Editing an antibody Fv against a FeoA family protein

The target, a FeoA family protein from Sporomusaceae: MNKPLSQLVPGQAGKVSKITGNSAIQRRMVNMGLAVGTKVEVQKYAPLGDPIEIKLKGFNLSLRKAEAALIVADIAADTDNRRAG

The starting Fv: VH: EVQLQESGPSLVKPSQTLSLTCSVTGDSIGSNLHSWIRKFPGNKLEYMGYIFPGGITRYHPSLKSRISITRDTSKNQYYLQLNSVTTEDTATYYCASGDLDVWGAGTTVTVSS VL: DIVLTQSPATLSVTPGDSVSLSCRASQSVSNDLHWYQQKSHESPRLLIKYASILESGIPSRFSGSGSGTDFTLSINSVETEDFGMYFCQQDRDLPFTFGGGTKLEIK

Structure prediction before any mutation:
């Protein structure tokens, strides 16, 4: 299941599957560490819903909601893969 | 198929700089996170740091003052530089990519007078 | 630093035995815990990622379980090719850390 990062709730994680936008936007996202295949987890939203704090590769990154909307992540449906049966 | 190979000196004198190269084939280095890991005598593994495709680096705090991870995209290579080495830096050094799913063969470096 | 404590340090078994290797984290790593095998004179090989996901190409006799602080690598019916070192590794928080390893050896 693929969703923009801006649609994930705190505690949800996924792997980046696509970065939308033009080549300049894509380079900027990659420069921040948001390459395809990177695991990301939404930590919290600021009080007004913007920016969004995410965790990747051991550190936290703040994204504007508009930036997060351009990053599509593949998430496990209803956490079945994450909770191990 | 992605392959990694470490190269560099096998012997370095104390107080000098250790410089290693990781050569990557089968993929562009701009597409993956790349890491350096070392294994000490006695089977102790230490994660040294990584470089993102965009060039941002993160280092083990105990190494931060002496470590540098860089890259050359035209040669498809990553580099490790470790300054001011001591005999305690004697280890086998590995480069690895992605989620540490592909590793180089490792290169053993001895720090000795 | 998150300390990963592996036990036992050495596990002596006969081929065909089933075994479990423990990895305990000093604080929660969620499911950001991975298992590696390293045989003599080889580089580490990823077996299990995210606590329970079998890496492509790894035999199904390997499995992983746990979350948070307590993790287990299981090998159902050990084969002679399985002897070697096993390490857990966390990438939840920097610095990323490895466990001290478990040596699986022939009895």

The site combines lysines (Lys15, Lys39, Lys55, Lys57) with Glu41, the aromatic Phe59, and Gly33 and Gly58 in loops, beside a helical stretch that includes Val30 and Asn31. Target residues have no prefix, while H: and L: mark the binder's heavy and light chains, each numbered sequentially. Every structure and outcome here is computed, and none is confirmed by experiment. Each mutant is built on the baseline, the best design so far.

The first mutant carries H:N32D and H:F52L. H:Asn32 in CDR-H1 has no lasting contact, while H:Phe52 in CDR-H2 rests against Gly33, Lys57 and Phe59. Given these edits, the mutant is expected to surpass the starting design in binding, and it becomes the baseline. The pose shifts, H:Asp32 forms a salt bridge with Lys57, and H:Leu52 retains Gly33 and Phe59. Charge pairing may help, though neither edit is tested alone.

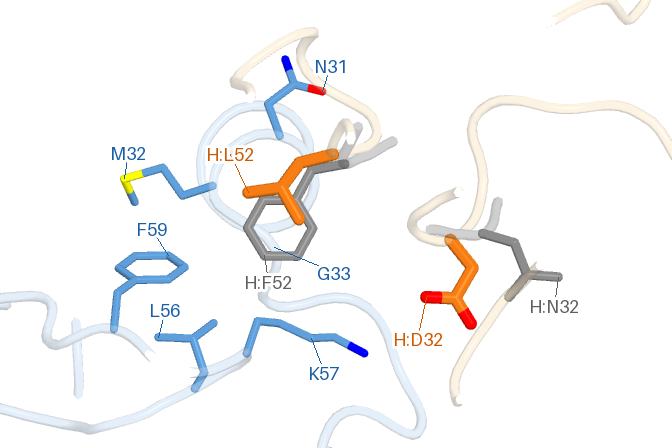
H:F52L and H:N32D near Gly33, Lys57 and Phe59, with old side chains gray, new ones orange and target residues blue. In every panel, a dashed line is a polar contact in that particular model; a bond that most other predictions lack is treated as absent in the text.

The next mutant pairs H:L52I with L:R92H. H:Leu52 touches Gly33 and Phe59, and L:Arg92 in CDR-L3 bridges to Glu41 while lying against the like-charged Lys55. With these edits in place, predicted binding falls sharply. H:Ile52 meets Met32 instead, L:His92 makes only a backbone hydrogen bond with Lys55, and Lys57 loses its bridge to H:Asp32 and its packing with H:Tyr50. Losses on both chains probably add up.

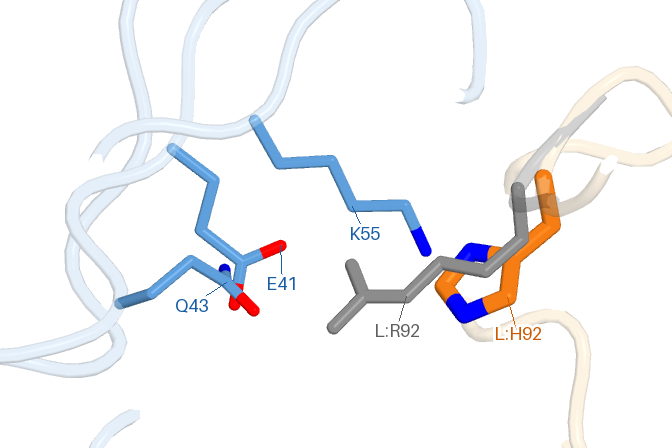
L:R92H beside Glu41, Gln43 and Lys55.

H:R58L and L:R92Y replace the arginines that contact Phe59 and Glu41, respectively. Carrying them, the Fv is predicted to be a much weaker binder than the baseline. H:Leu58 still touches Phe59, L:Tyr92 hydrogen-bonds to Glu41, and L:Ser30 gains a bond to Lys39, but the H:Asp32 bridge disappears. These contacts do not readily explain so large a drop.

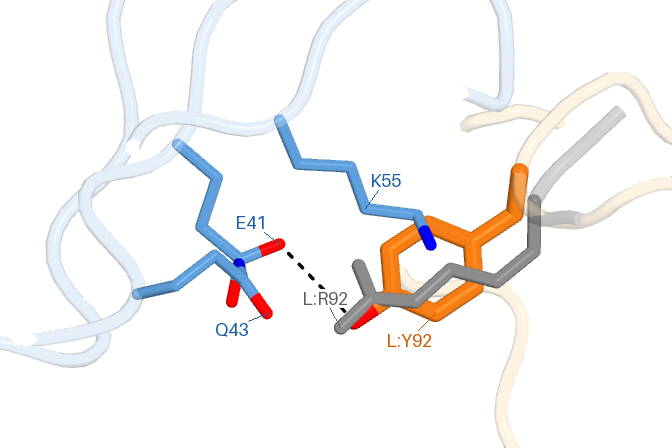
L:R92Y beside Glu41, Gln43 and Lys55.

Another mutant combines H:L33G, H:G54P, L:I53V and L:L94P. H:Leu33 lies against Lys57, H:Gly54 grazes Asn31, L:Ile53 has no regular partner, and L:Leu94 holds Gly58 by packing and a backbone hydrogen bond. With these edits, the modelled Fv plausibly binds far worse. No reliable pose emerges. The prolines may distort their loops, and proline at L:94 has no amide hydrogen to donate.

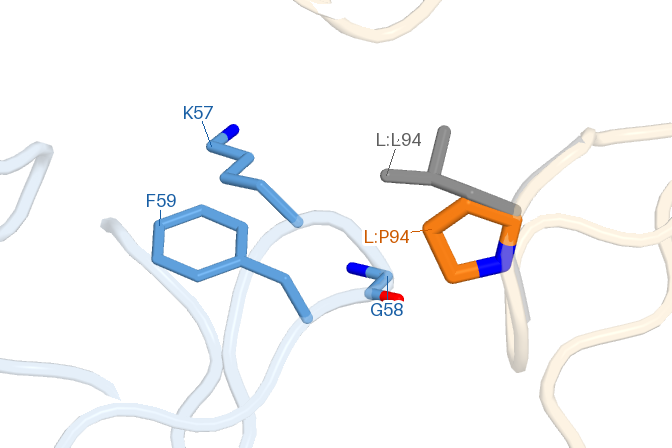
L:L94P laid onto the earlier design's pose, near Lys57, Gly58 and Phe59.

Consider H:D99Q, L:R92T, L:D93Y and L:F96Y. H:Asp99 in CDR-H3 bridges to Lys57, L:Arg92 to Glu41 and L:Asp93 to Lys55, while L:Phe96 contacts Lys57 and Gly58. In silico, affinity declines steeply relative to the baseline. In a shifted pose, L:Tyr96 bonds to the Lys57 backbone, but those salt bridges are gone, which probably outweighs the new bond.

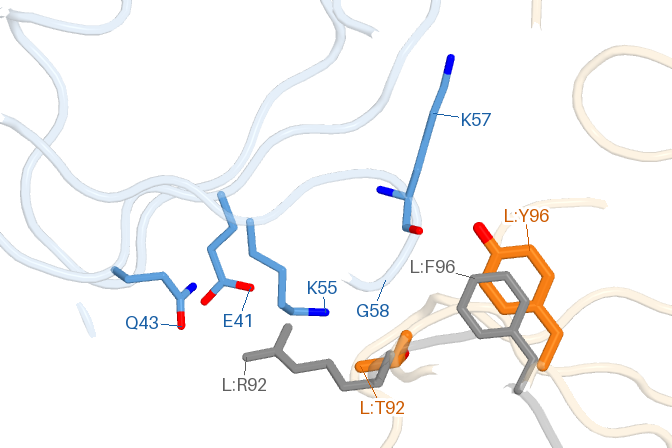
L:R92T and L:F96Y with Glu41, Lys55, Lys57 and Gly58.

H:Y50S and H:G54L both lie in CDR-H2. H:Tyr50 packs against Lys57 and bonds to its backbone, and H:Gly54 sits at the edge of Asn31. The pair is predicted to weaken binding greatly. The Fv cannot be placed with confidence, so a cavity at H:50 and crowding at H:54 are only possibilities.

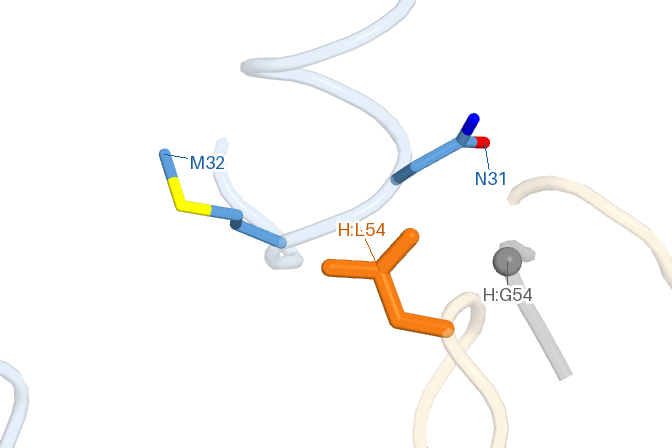
H:G54L near Asn31 and Met32.

The next edits are H:L52W, L:D32W, L:S52T and L:D93T. H:Leu52 covers Gly33 and Phe59, L:Asp32 and L:Asp93 pair with Lys39 and Lys55, and L:Ser52 brushes Asn81. Given these edits, the mutant is expected to fall far short of the baseline in binding. Its pose is uncertain, but adding bulky rings while removing acids plausibly suits this lysine-rich surface poorly.

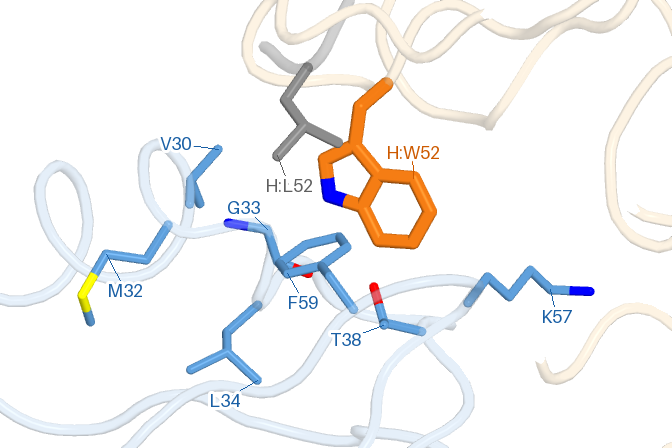
H:L52W among Val30, Met32, Gly33, Lys57 and Phe59.

Now take H:L33D, H:Y50F, L:I53E and L:F96Y. H:Leu33, H:Tyr50 and L:Phe96 all touch Lys57, whereas L:Ile53 in CDR-L2 has no steady partner. With these edits in place, computed binding rises, and this mutant becomes the baseline. H:Asp33 takes over the Lys57 salt bridge from H:Asp32, and L:Tyr96 bonds to the Lys57 backbone as H:Tyr50 did. H:Phe50 and L:Leu94 now pack against Phe59 as H:Arg58 withdraws. L:Glu53 bridges to Lys15, which L:Tyr50 also meets. Better charge matching is a likely contributor, but the credit belongs to the set.

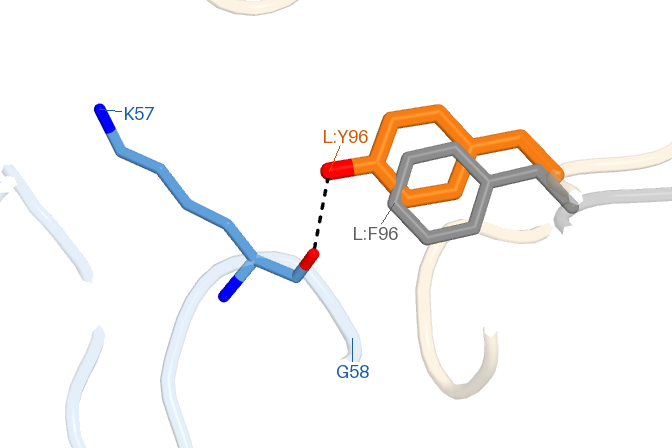
L:F96Y beside Lys57 and Gly58.

On this baseline, H:F50Y and H:L52F restore starting residues, alongside H:G54A and L:N31D. H:Phe50 and H:Leu52 share Phe59, H:Gly54 bonds backbone to backbone with Asn31, and L:Asn31 bonds to Lys39. Carrying these edits, the Fv is predicted to be a much weaker binder. L:Asp31 bridges to Lys39 and Arg82, and the restored rings contact Lys57. However, the bond to Asn31, the packing of H:Pro53 against Val30 and the Lys15 bridge all vanish, suggesting that CDR-H2 fits the helix less well.

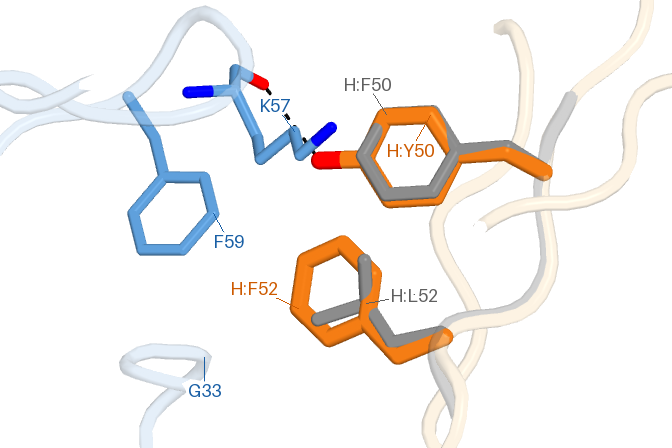
H:L52F and H:F50Y near Gly33, Lys57 and Phe59, with the old binder laid onto the new pose.

A heavy-chain mutant carries H:D33M, H:L52I, H:P53G and H:R58K. H:Asp33 pairs with Lys57, H:Leu52 touches Gly33 and Phe59, H:Pro53 meets Val30, and H:Arg58 skims Phe59. As modelled, this Fv plausibly binds worse. H:Lys58 packs against Phe59 and H:Asp99 picks up Lys57, but H:Met33 and H:Gly53 hardly reach the target, and H:Ile52 leaves Gly33. Looser packing may be the cost.

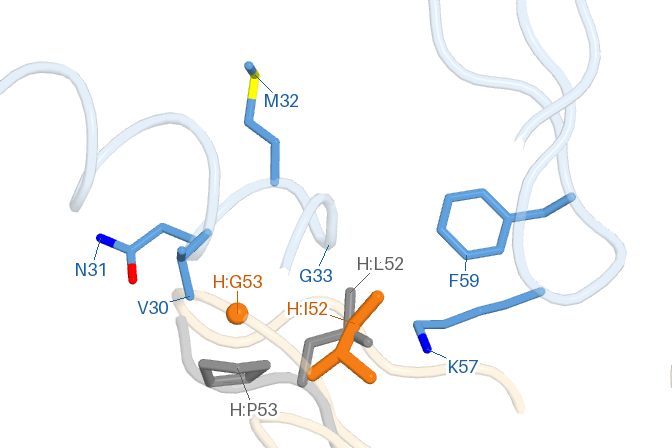
H:L52I and H:P53G with Val30, Asn31, Gly33, Lys57 and Phe59.

A light-chain mutant carries L:D32N, L:Y50H, L:D91R and L:Y96E. L:Asp32 bridges to Lys39, L:Tyr50 spans Lys15 and Lys39, L:Asp91 grazes Lys57 and Gly58, and L:Tyr96 bonds to the Lys57 backbone. In silico, affinity declines greatly. L:Asn32 and L:Glu96 make no lasting contact, L:His50 keeps only Lys39, and the H:Gly54 bond is lost. L:Arg91 also brings positive charge near Lys57, which may compound these losses.

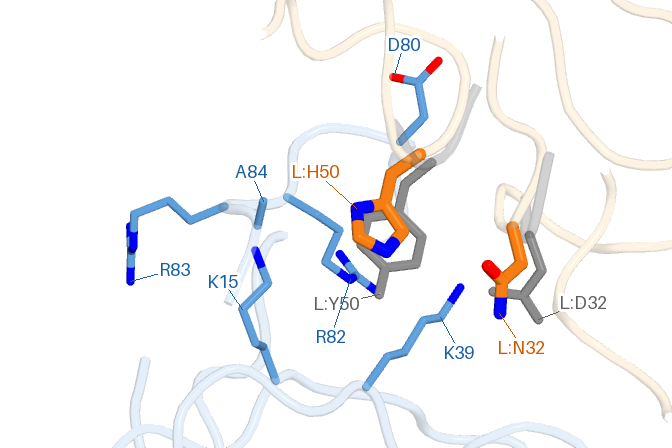
L:Y50H and L:D32N near Lys15 and Lys39.

Next come H:P53L, H:G54F, L:Y50A and L:L94Q. H:Pro53 and H:Gly54 hold Val30 and Asn31, L:Tyr50 lies against Lys15 and Lys39, and L:Leu94 against Gly58 and Phe59. The edits weaken predicted binding severely. The pose moves, with H:Phe54 meeting Arg27 and Asn31 and L:Gln94 bonding to the Lys57 backbone. These gains apparently cannot offset the lost L:Tyr50 packing, Asn31 backbone bond and Lys15 bridge.

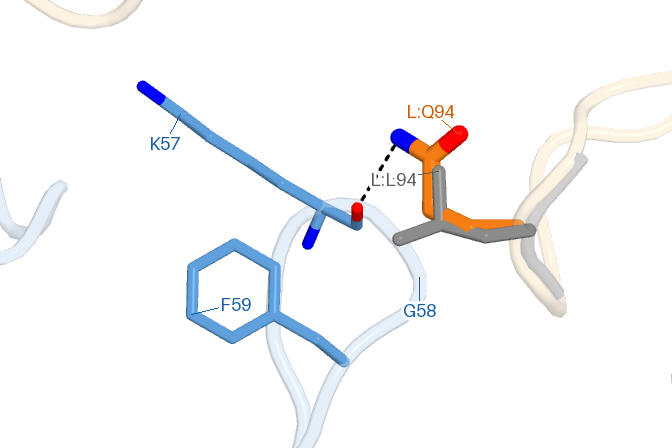
L:L94Q beside Lys57, Gly58 and Phe59.

Another mutant joins H:S31I, L:S30F, L:N31T and L:D93V. Both serines touch the target only lightly, L:Asn31 bonds to Lys39, and L:Asp93 bridges to Lys55. Given these edits, the mutant is expected to fall short of the baseline in binding. The new side chains make only glancing contacts, so the likely cause is polar interactions lost without replacement.

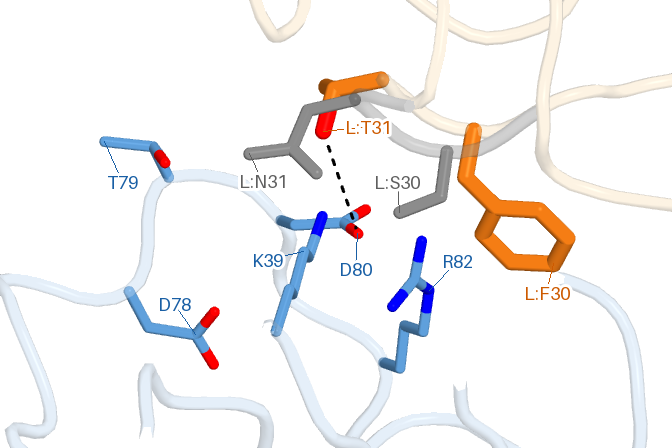
L:S30F and L:N31T near Lys39, Asp80 and Arg82.

Consider H:F50M, L:Y50H, L:D91S and L:Y96L. H:Phe50 contacts Phe59, L:Tyr50 contacts Lys15 and Lys39, and L:Tyr96 holds Lys57, which L:Asp91 just reaches. With these edits in place, modelled binding falls. L:Ser91 gains a backbone bond with Gly58, but H:Met50 and L:Leu96 scarcely engage, and L:His50 misses Lys15. The larger rings probably fill this interface better.

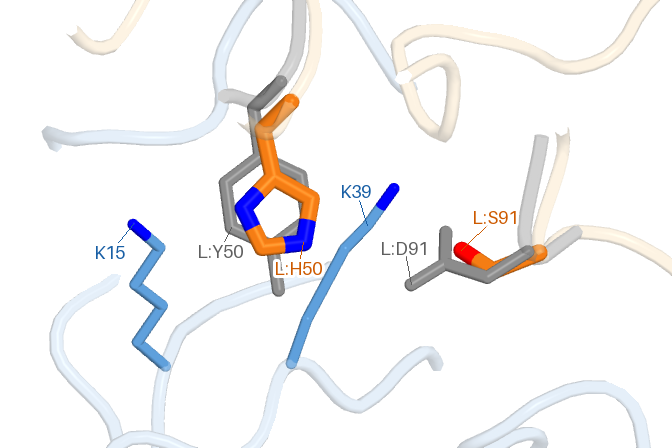
L:Y50H and L:D91S, shown with Lys15 and Lys39.

The next mutant carries H:I29V, H:R58K, L:D32N and L:R92Y. H:Ile29 has no steady contact, H:Arg58 skims Phe59, and L:Asp32 pairs with Lys39. L:Arg92 bridges to Glu41 but sits close to Lys39 and Lys55. Carrying these edits, the Fv is predicted to be a stronger binder, and it becomes the baseline. H:Lys58 packs against Phe59, L:Asn32 and L:Ser30 hydrogen-bond to Lys39, and L:Tyr92 bonds to Glu41 while still holding Lys55. Relief of charge repulsion may contribute. Yet every edit except H:I29V, which adds no contact, also appears in a losing mutant, so the benefit seems to depend on the combination.

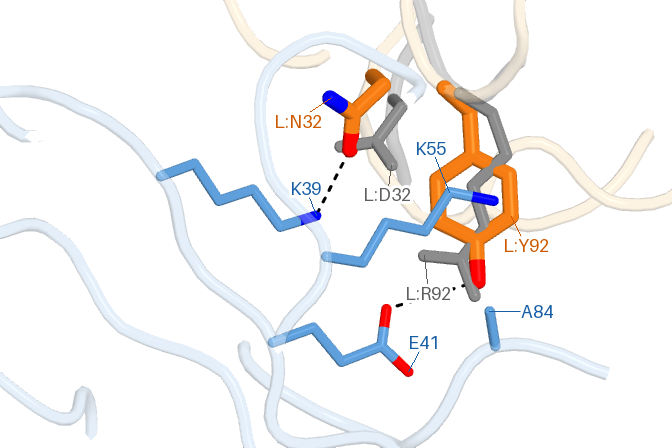
L:R92Y and L:D32N with Lys39, Glu41 and Lys55.

This mutant is the best design overall, predicted to bind far better than the start: VH: EVQLQESGPSLVKPSQTLSLTCSVTGDSVGSDDHSWIRKFPGNKLEYMGFILPGGITKYHPSLKSRISITRDTSKNQYYLQLNSVTTEDTATYYCASGDLDVWGAGTTVTVSS VL: DIVLTQSPATLSVTPGDSVSLSCRASQSVSNNLHWYQQKSHESPRLLIKYASELESGIPSRFSGSGSGTDFTLSINSVETEDFGMYFCQQDYDLPYTFGGGTKLEIK

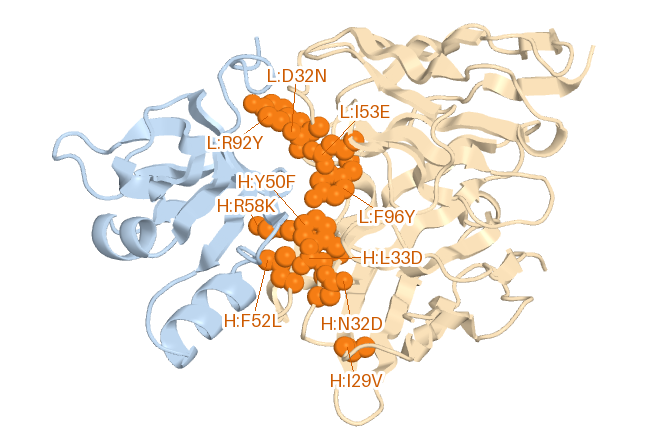
The whole final complex, with the target pale blue, the binder pale orange and side chains that differ from the start as orange spheres.

The predictions favor acids facing the target's lysines: H:Asp33 at Lys57, L:Glu53 at Lys15 and L:Asp93 at Lys55. Lys39 can be served by neutral hydrogen bonds from L:Ser30, L:Asn31 and L:Asn32. Tyrosines at L:50, L:92 and L:96 lie against lysines, and the latter two also bond to Glu41 and the Lys57 backbone. Phe59 is best surrounded by H:Phe50, H:Leu52, L:Leu94 and the long side chain of H:Lys58, while H:Pro53 and H:Gly54 fit the helix at Val30 and Asn31.

The predictions disfavor replacing H:Gly54 with anything larger, changing the leucines at H:52 and L:94, removing the L:Asp93 charge, or shrinking the aromatic side chains at H:50, L:50 and L:96. Because every mutant combines several edits, these preferences are inferred from groups and may not hold for each edit alone.